# Antibody Fv mutations against holo-[acyl-carrier-protein] synthase

The target is holo-[acyl-carrier-protein] synthase from *Hydrogenovibrio crunogenus*.

Target sequence: MIVGIGTDLVEIARIAALMTKRNEVFAKRILAQQELERFKQHGQPEKFLAKRWAAKEAISKALGTGFTQGVCFTDMIIGHTDQGQPLIELTGKTAEIAQQLGIENWSISISDEAHYAVAFVIAESRS

Starting Fv, heavy (HC) and light (LC) chains, each numbered sequentially: VH: EVQLVESGGGLVQPGGSLRLSCATSGFTLSIDEISWVRQPPGKALEWLGFIILGSIHGTTEYSASVKGRFSISRDNSQSILYLQMNTLRAEDSATYYCARDGLTPEEEEYWGQGTSVTVSS VL: DIVMTQSPSSLAVSAGEKVTMSCKSSQSLRARTNSKNALAWYQQKPGQSPKLLIYWASTRASGVPDRFTGSGSGTDFTLTINGVQAEDLAVYYCKQDYGSETFGGGTKLELK

Folding the sequences together gives this model.
Amino acid sequence: MIVGIGTDLVEIARIAALMTKRNEVFAKRILAQQELERFKQHGQPEKFLAKRWAAKEAISKALGTGFTQGVCFTDMIIGHTDQGQPLIELTGKTAEIAQQLGIENWSISISDEAHYAVAFVIAESRS
Amino acid sequence: EVQLVESGGGLVQPGGSLRLSCATSGFTLSIDEISWVRQPPGKALEWLGFIILGSIHGTTEYSASVKGRFSISRDNSQSILYLQMNTLRAEDSATYYCARDGLTPEEEEYWGQGTSVTVSS
Amino acid sequence: DIVMTQSPSSLAVSAGEKVTMSCKSSQSLRARTNSKNALAWYQQKPGQSPKLLIYWASTRASGVPDRFTGSGSGTDFTLTINGVQAEDLAVYYCKQDYGSETFGGGTKLELK
């Protein structure tokens, strides 16, 4: 059963502007510790961060909370399968809220082009 | 055009609470950065915090001086940002401004005219 | 937290003179990602809201007259007004925005 869905569209240039204005402190507020090493090595850091922003915003929408009740960016880890497909791992208070909602599975798709990144997220419970 | 209008200031007793509003217009509710800044009479400007607006809510950051007592939030349906101030002290007496921080060189920075808060018994 | 120190606290000058004021930060404001300095200068005229003059230490905001010049890098920054005019009577603030934000204490410009 679908518990929630979320989508978010992000202009990459606006993320790039925030990176310029707030430097590496901004990235540390968006990325989980586990994601920071990949960020540091990424050849296109503005696209990396824009995709994470879109994914994590979409997760918050699928939870129905936004960034309230202790839900935060750094609780969310965007990983990948061996085939390169994105995966969601939640920690902390964000994971507790997902468990309280009965969410057992997450599905995510992320796309980008020259100007935008988009993420779409589905949260599911057992039927 | 971008406009910001603060409201909700007034007289409040020590230990009390007050919610300020910042009515916004002239920009879309996409990624933007809005700050709250205060200025006690005859004193320097003091940054209080900002919110980076996302599609629903945003991420916030606060100065050490107000963290835990003040919070920034939004009401997308009315294009309004709030500054919730709790456990007020005499030192919180000031004019309070909201400001839109330009993210790119092409974007101008806009400030409201301010709203006055007096904390006094 | 980054501490911002402005000096002097006030200046009195005649119209047409050159004015220089200092802003120092407790740590470098040079951003690692783009080598720009996260330092801005603001003007606040009596009874008015602050107005952005300079960002990235030396870039003038739109509509700011050429007489305003920002310089410096790292921890030491300077605002210069070449040929002060009557309308420049204001308090001038520097602000760091390296991650959070901190204003300096201000420099009050007065005309003799």

All structures and binding outcomes here are computed predictions, and none comes from an experiment.

## HC L29R

HC L29R is predicted to boost binding and becomes the incumbent, the design to beat. In CDR-H1, HC Leu29 has no steady contact, whereas arginine forms a salt bridge with target Glu11 and packs against target Arg14. HC Ser30 also gains a hydrogen bond to the Glu11 backbone. These additions seem to outweigh the like charge of Arg14.

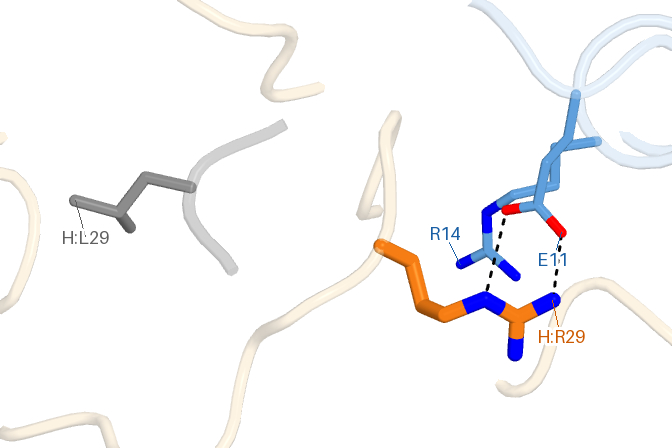
HC L29R near Glu11 and Arg14, old binder overlaid on the new pose, with the old side chain gray, the new orange and target residues blue. In every panel, a dashed line is a polar contact in that particular model; the text counts only contacts that most of the models share.

## LC R32Y

The calculation disfavors LC R32Y. Tyrosine packs against target Glu24, giving this CDR-L1 position a contact that arginine lacks. However, HC Ser30 and HC Ile56 lose hydrogen bonds to the target, which may offset the gain.

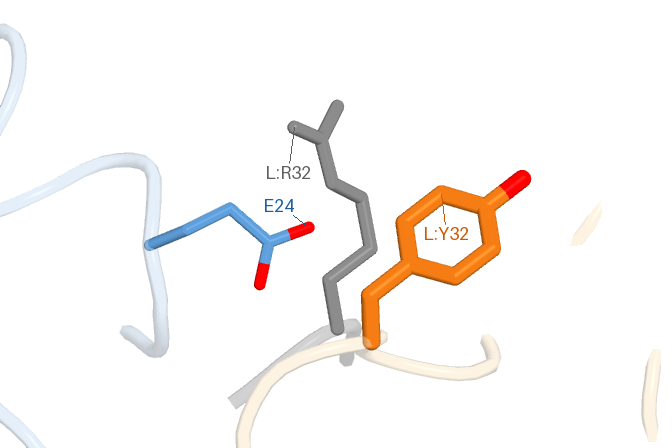
LC R32Y beside target Glu24, with the old binder superposed.

## HC S30L and LC Y98S

The HC S30L/LC Y98S variant scores below the incumbent. HC Leu30 trades the hydrogen bond to target Glu11 for broader packing on Leu9, Val10 and Tyr116. In CDR-L3, the small serine only grazes target Asn23, against which LC Tyr98 rests. Either mutation could be responsible.

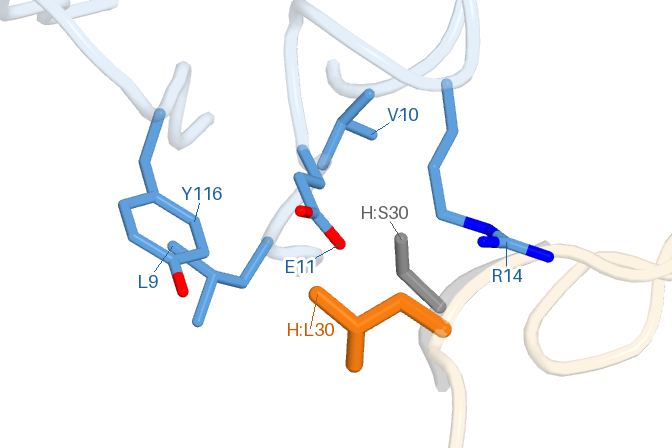
HC S30L with target Leu9, Val10, Glu11, Arg14 and Tyr116.

## HC H57R

With HC H57R, the modelled interaction gets weaker. In CDR-H2, the HC His57 ring lies against target Trp53, Phe67 and Phe73. Arginine gives up this packing for a hydrogen bond to the target Val71 backbone, suggesting that the aromatic cluster suits a ring better than a flexible, charged chain.

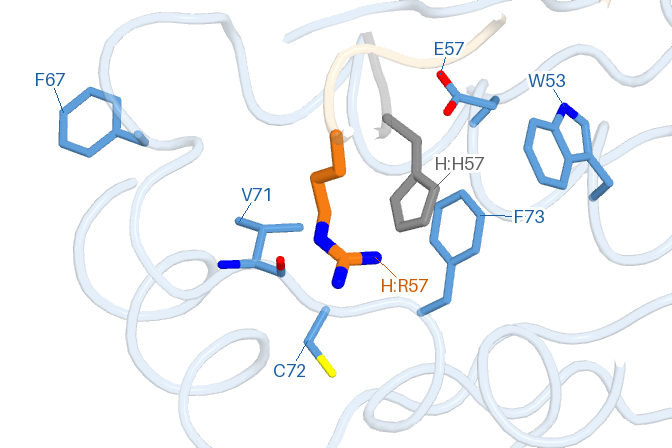
HC H57R among target Trp53, Glu57, Phe67, Val71 and Phe73.

## HC I52L/I56V

HC I52L/I56V is less likely to bind, by the model. HC Leu52 keeps target Leu18 and Phe26 and adds Trp53. HC Val56 gains target Phe67 but loses Ser60 and the backbone hydrogen bond to Glu57. The HC Arg29 salt bridge also disappears. The two mutations' effects cannot be separated, and both are discarded.

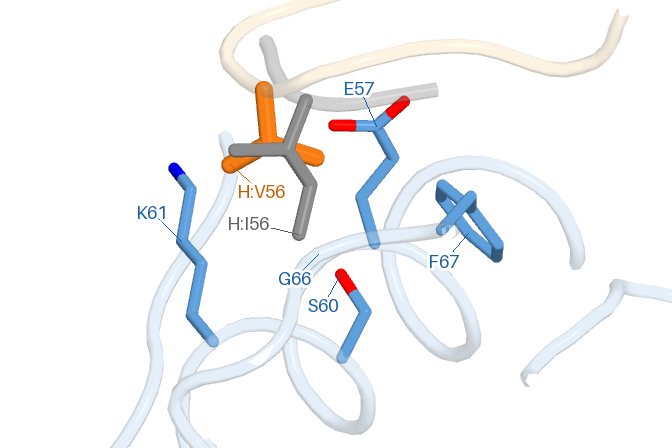
HC I56V with target Glu57, Ser60, Lys61, Gly66 and Phe67.

## HC I31A

HC I31A is predicted to diminish binding sharply. HC Ile31 packs on target Ile15 and Trp53 and hydrogen-bonds through its backbone to Arg14, while alanine holds no stable contact. The pose shifts, breaking the bonds to target Glu11 and Asp8. The larger hydrophobic side chain probably anchors CDR-H1.

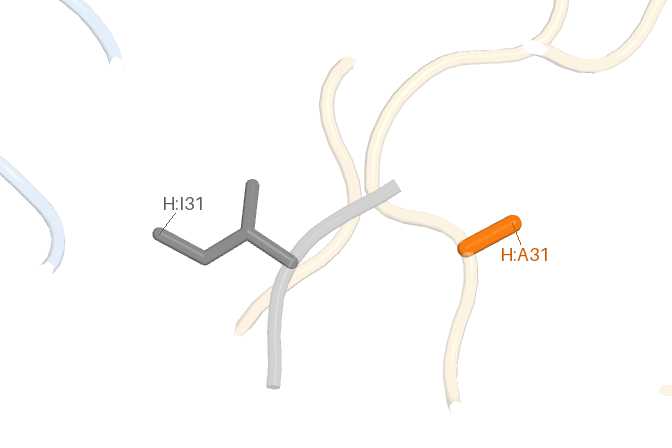
HC I31A, with the old binder superposed and no target residue near enough to draw.

## HC I56P

HC I56P scores far below the incumbent. Isoleucine packs on target Ser60, Lys61 and Gly66 and makes a backbone hydrogen bond to Glu57; proline instead meets Phe67 and Phe73. Neighboring HC Ser55 loses its bonds to target Asp8 and Lys61. Proline's constrained backbone and missing amide hydrogen plausibly disrupt this polar network.

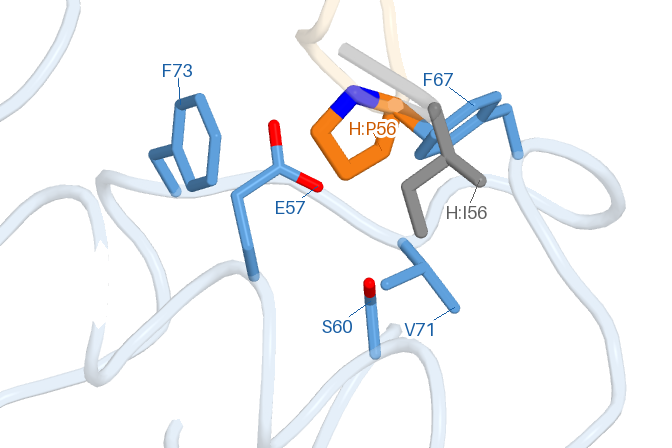
HC I56P near target Glu57, Ser60, Phe67, Val71 and Phe73, with the old binder superposed.

## HC G54S

The calculation strongly disfavors HC G54S. Glycine scarcely reaches the target, whereas serine packs on target Trp53 and hydrogen-bonds to Glu57. Yet HC Ser55 and HC Ile56 both lose their backbone bonds to Glu57, and HC Ser55 releases Asp8. The loop may need glycine's small size or backbone freedom.

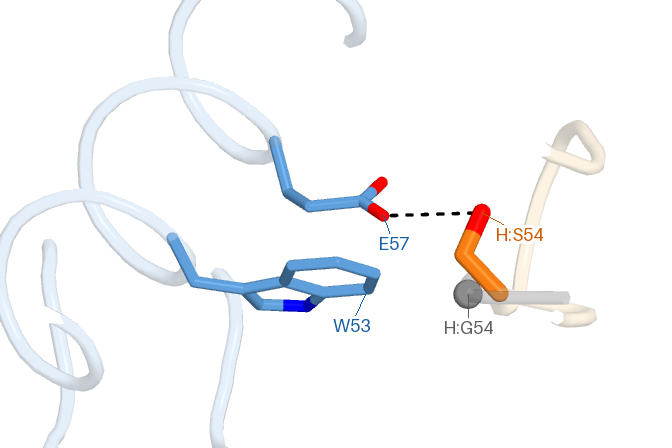
HC G54S beside target Trp53 and Glu57.

## LC S100Q

LC S100Q weakens the modelled interaction. This CDR-L3 serine just brushes target Arg22, and glutamine finds no lasting partner. Adjacent LC Gly99 loses its hydrogen bond to the target Lys21 backbone, so the cost may be indirect.

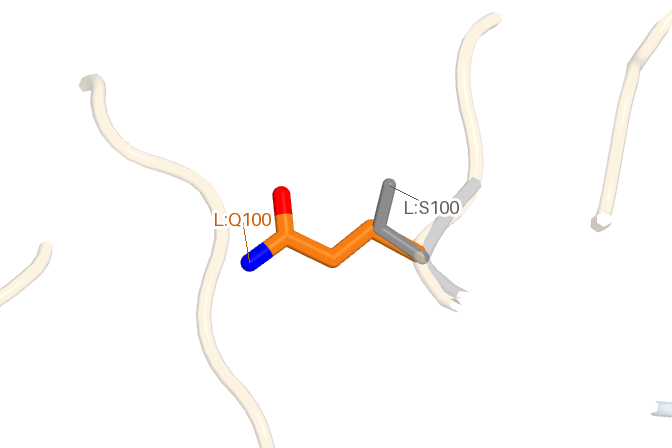
LC S100Q, with the old binder superposed and no target residue within drawing range.

## HC S55T

HC S55T leaves predicted binding about level, so serine stays. Threonine preserves the hydrogen bonds to target Asp8, Glu57 and Lys61, consistent with its similar hydroxyl and backbone chemistry. Its added packing on Lys61 brings no evident benefit.

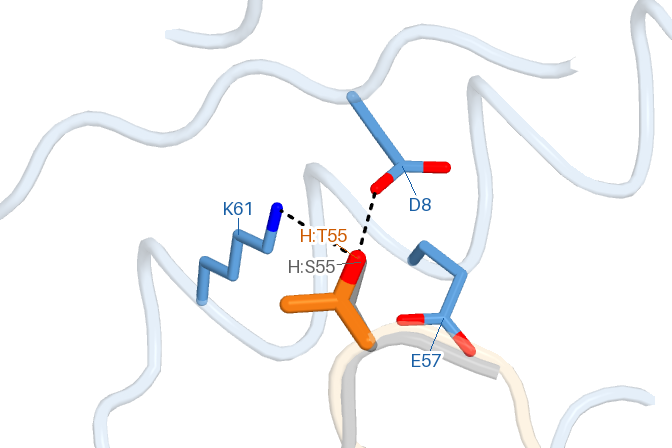
HC S55T with target Asp8, Glu57 and Lys61.

## HC H57Y

HC H57Y is favored by the calculation and joins HC L29R in the incumbent. Like histidine, tyrosine packs on target Trp53 and Phe73. It reaches Ile30 in place of Phe67 and adds a backbone hydrogen bond to Glu57, while HC Thr59 gains a hydrogen bond to target Arg29. Taken with the arginine result, this suggests a site that rewards a large aromatic ring.

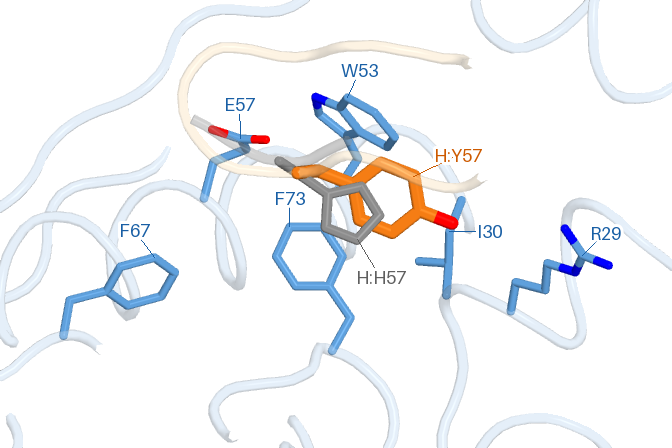
HC H57Y among target Arg29, Ile30, Trp53, Glu57, Phe67 and Phe73.

## HC E33L/I56L

With HC E33L/I56L, the modelled interaction gets stronger, and both mutations enter the incumbent. In CDR-H1, HC Leu33 exchanges salt bridges with target Lys21 and Arg22 for packing on Leu18. HC Leu56 keeps the Glu57 backbone bond and the Lys61 and Phe67 contacts, swapping Ser60 for Gly66. Hydrophobic cover of Leu18 may be worth more than the charge pairs, but neither mutation is tested alone.

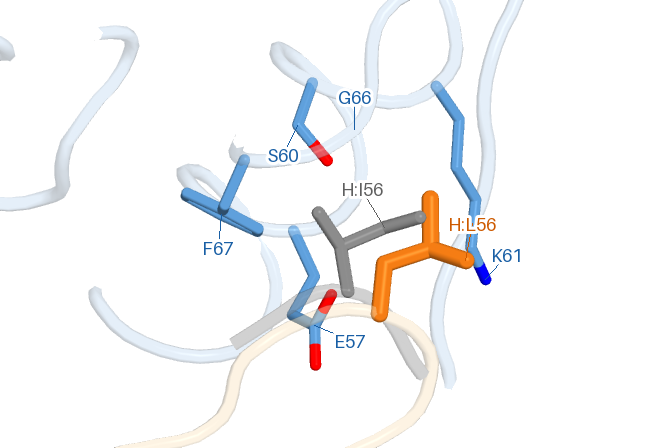
HC I56L with target Glu57, Ser60, Lys61, Gly66 and Phe67.

## HC S30T

HC S30T scores about the same as the incumbent and is not kept. Threonine loses serine's hydrogen bond to the target Glu11 backbone and only skims the strand from Leu9 to Glu11. That bond therefore seems dispensable, making it a doubtful explanation for earlier setbacks.

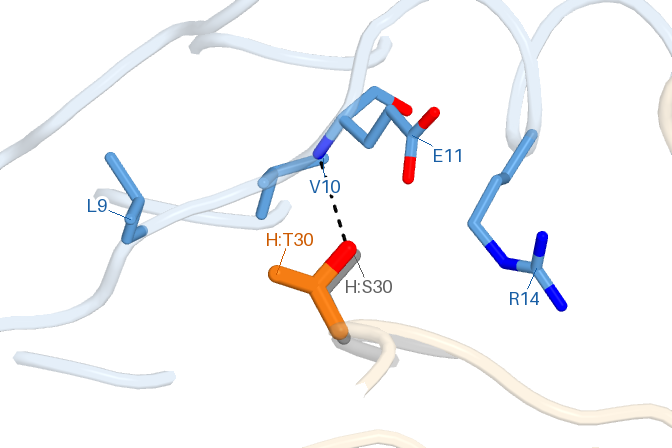
HC S30T beside target Leu9, Val10, Glu11 and Arg14.

## HC R29G/L56V

HC R29G/L56V is predicted to diminish binding. Glycine forfeits the salt bridge with target Glu11 and most of the contact with Arg14, whereas HC Val56 retains leucine's partners. This points to the lost arginine, in keeping with the HC L29R result, although valine may contribute.

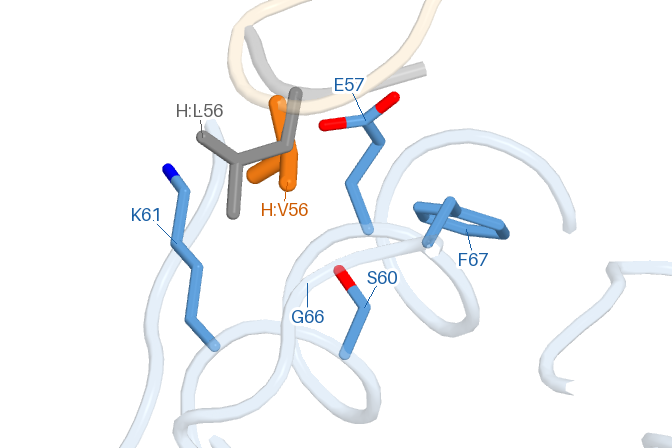
HC L56V with target Glu57, Ser60, Lys61, Gly66 and Phe67.

## LC T33S

LC T33S makes little difference to the prediction, and the incumbent stands. In CDR-L1, threonine lies at the edge of contact with target Met19 and Thr20, and serine with Thr20 alone. So peripheral a methyl group probably contributes little.

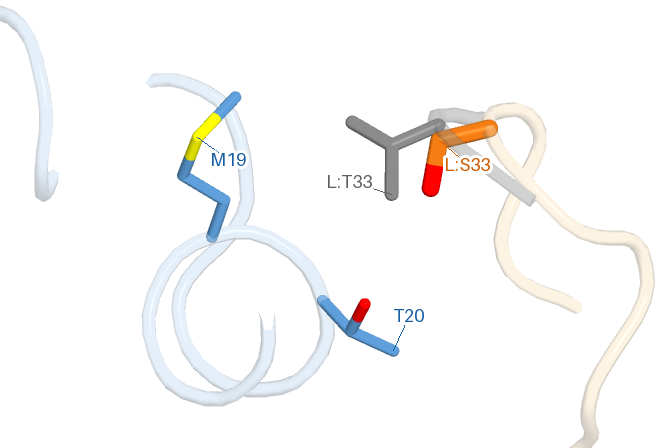
LC T33S near target Met19 and Thr20.

## The final design

The best design carries HC L29R/E33L/I56L/H57Y with an unchanged light chain. It is predicted to bind far better than the starting Fv, and its interface is modelled with confidence.

Final sequences: VH: EVQLVESGGGLVQPGGSLRLSCATSGFTRSIDLISWVRQPPGKALEWLGFIILGSLYGTTEYSASVKGRFSISRDNSQSILYLQMNTLRAEDSATYYCARDGLTPEEEEYWGQGTSVTVSS VL: DIVMTQSPSSLAVSAGEKVTMSCKSSQSLRARTNSKNALAWYQQKPGQSPKLLIYWASTRASGVPDRFTGSGSGTDFTLTINGVQAEDLAVYYCKQDYGSETFGGGTKLELK

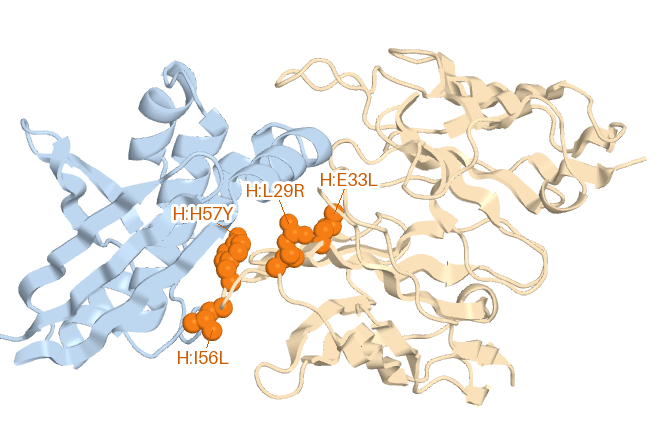
The final complex, with the target pale blue, the binder pale orange and the mutated side chains as orange spheres.

## What the target wants from a binder

The predictions favor hydrophobic and aromatic packing by CDR-H1 and CDR-H2: isoleucine at HC 31 against target Ile15 and Trp53, and tyrosine at HC 57 against Trp53, Phe67 and Phe73. Leucines at HC 33 and HC 56, covering Leu18 and the Lys61, Gly66 and Phe67 patch, are supported as a pair. CDR-H2 appears to need glycine at HC 54, a small hydroxyl residue at HC 55 and backbone bonds to target Glu57.

Around this packing, the model favors arginine at HC 29, opposite target Glu11. Acidic residues, none mutated here, meet the target's basic side chains: HC Asp32 and HC Glu107 at Arg14, HC Asp101 and LC Asp97 at Lys21, LC Glu101 at Arg22, and HC Glu61 at Arg29.

The calculations argue most strongly against alanine at HC 31, serine at HC 54 and proline at HC 56, and also against arginine at HC 57, tyrosine at LC 32 and glutamine at LC 100. A new contact is often a poor trade in these predictions when it displaces hydrogen bonds already in place.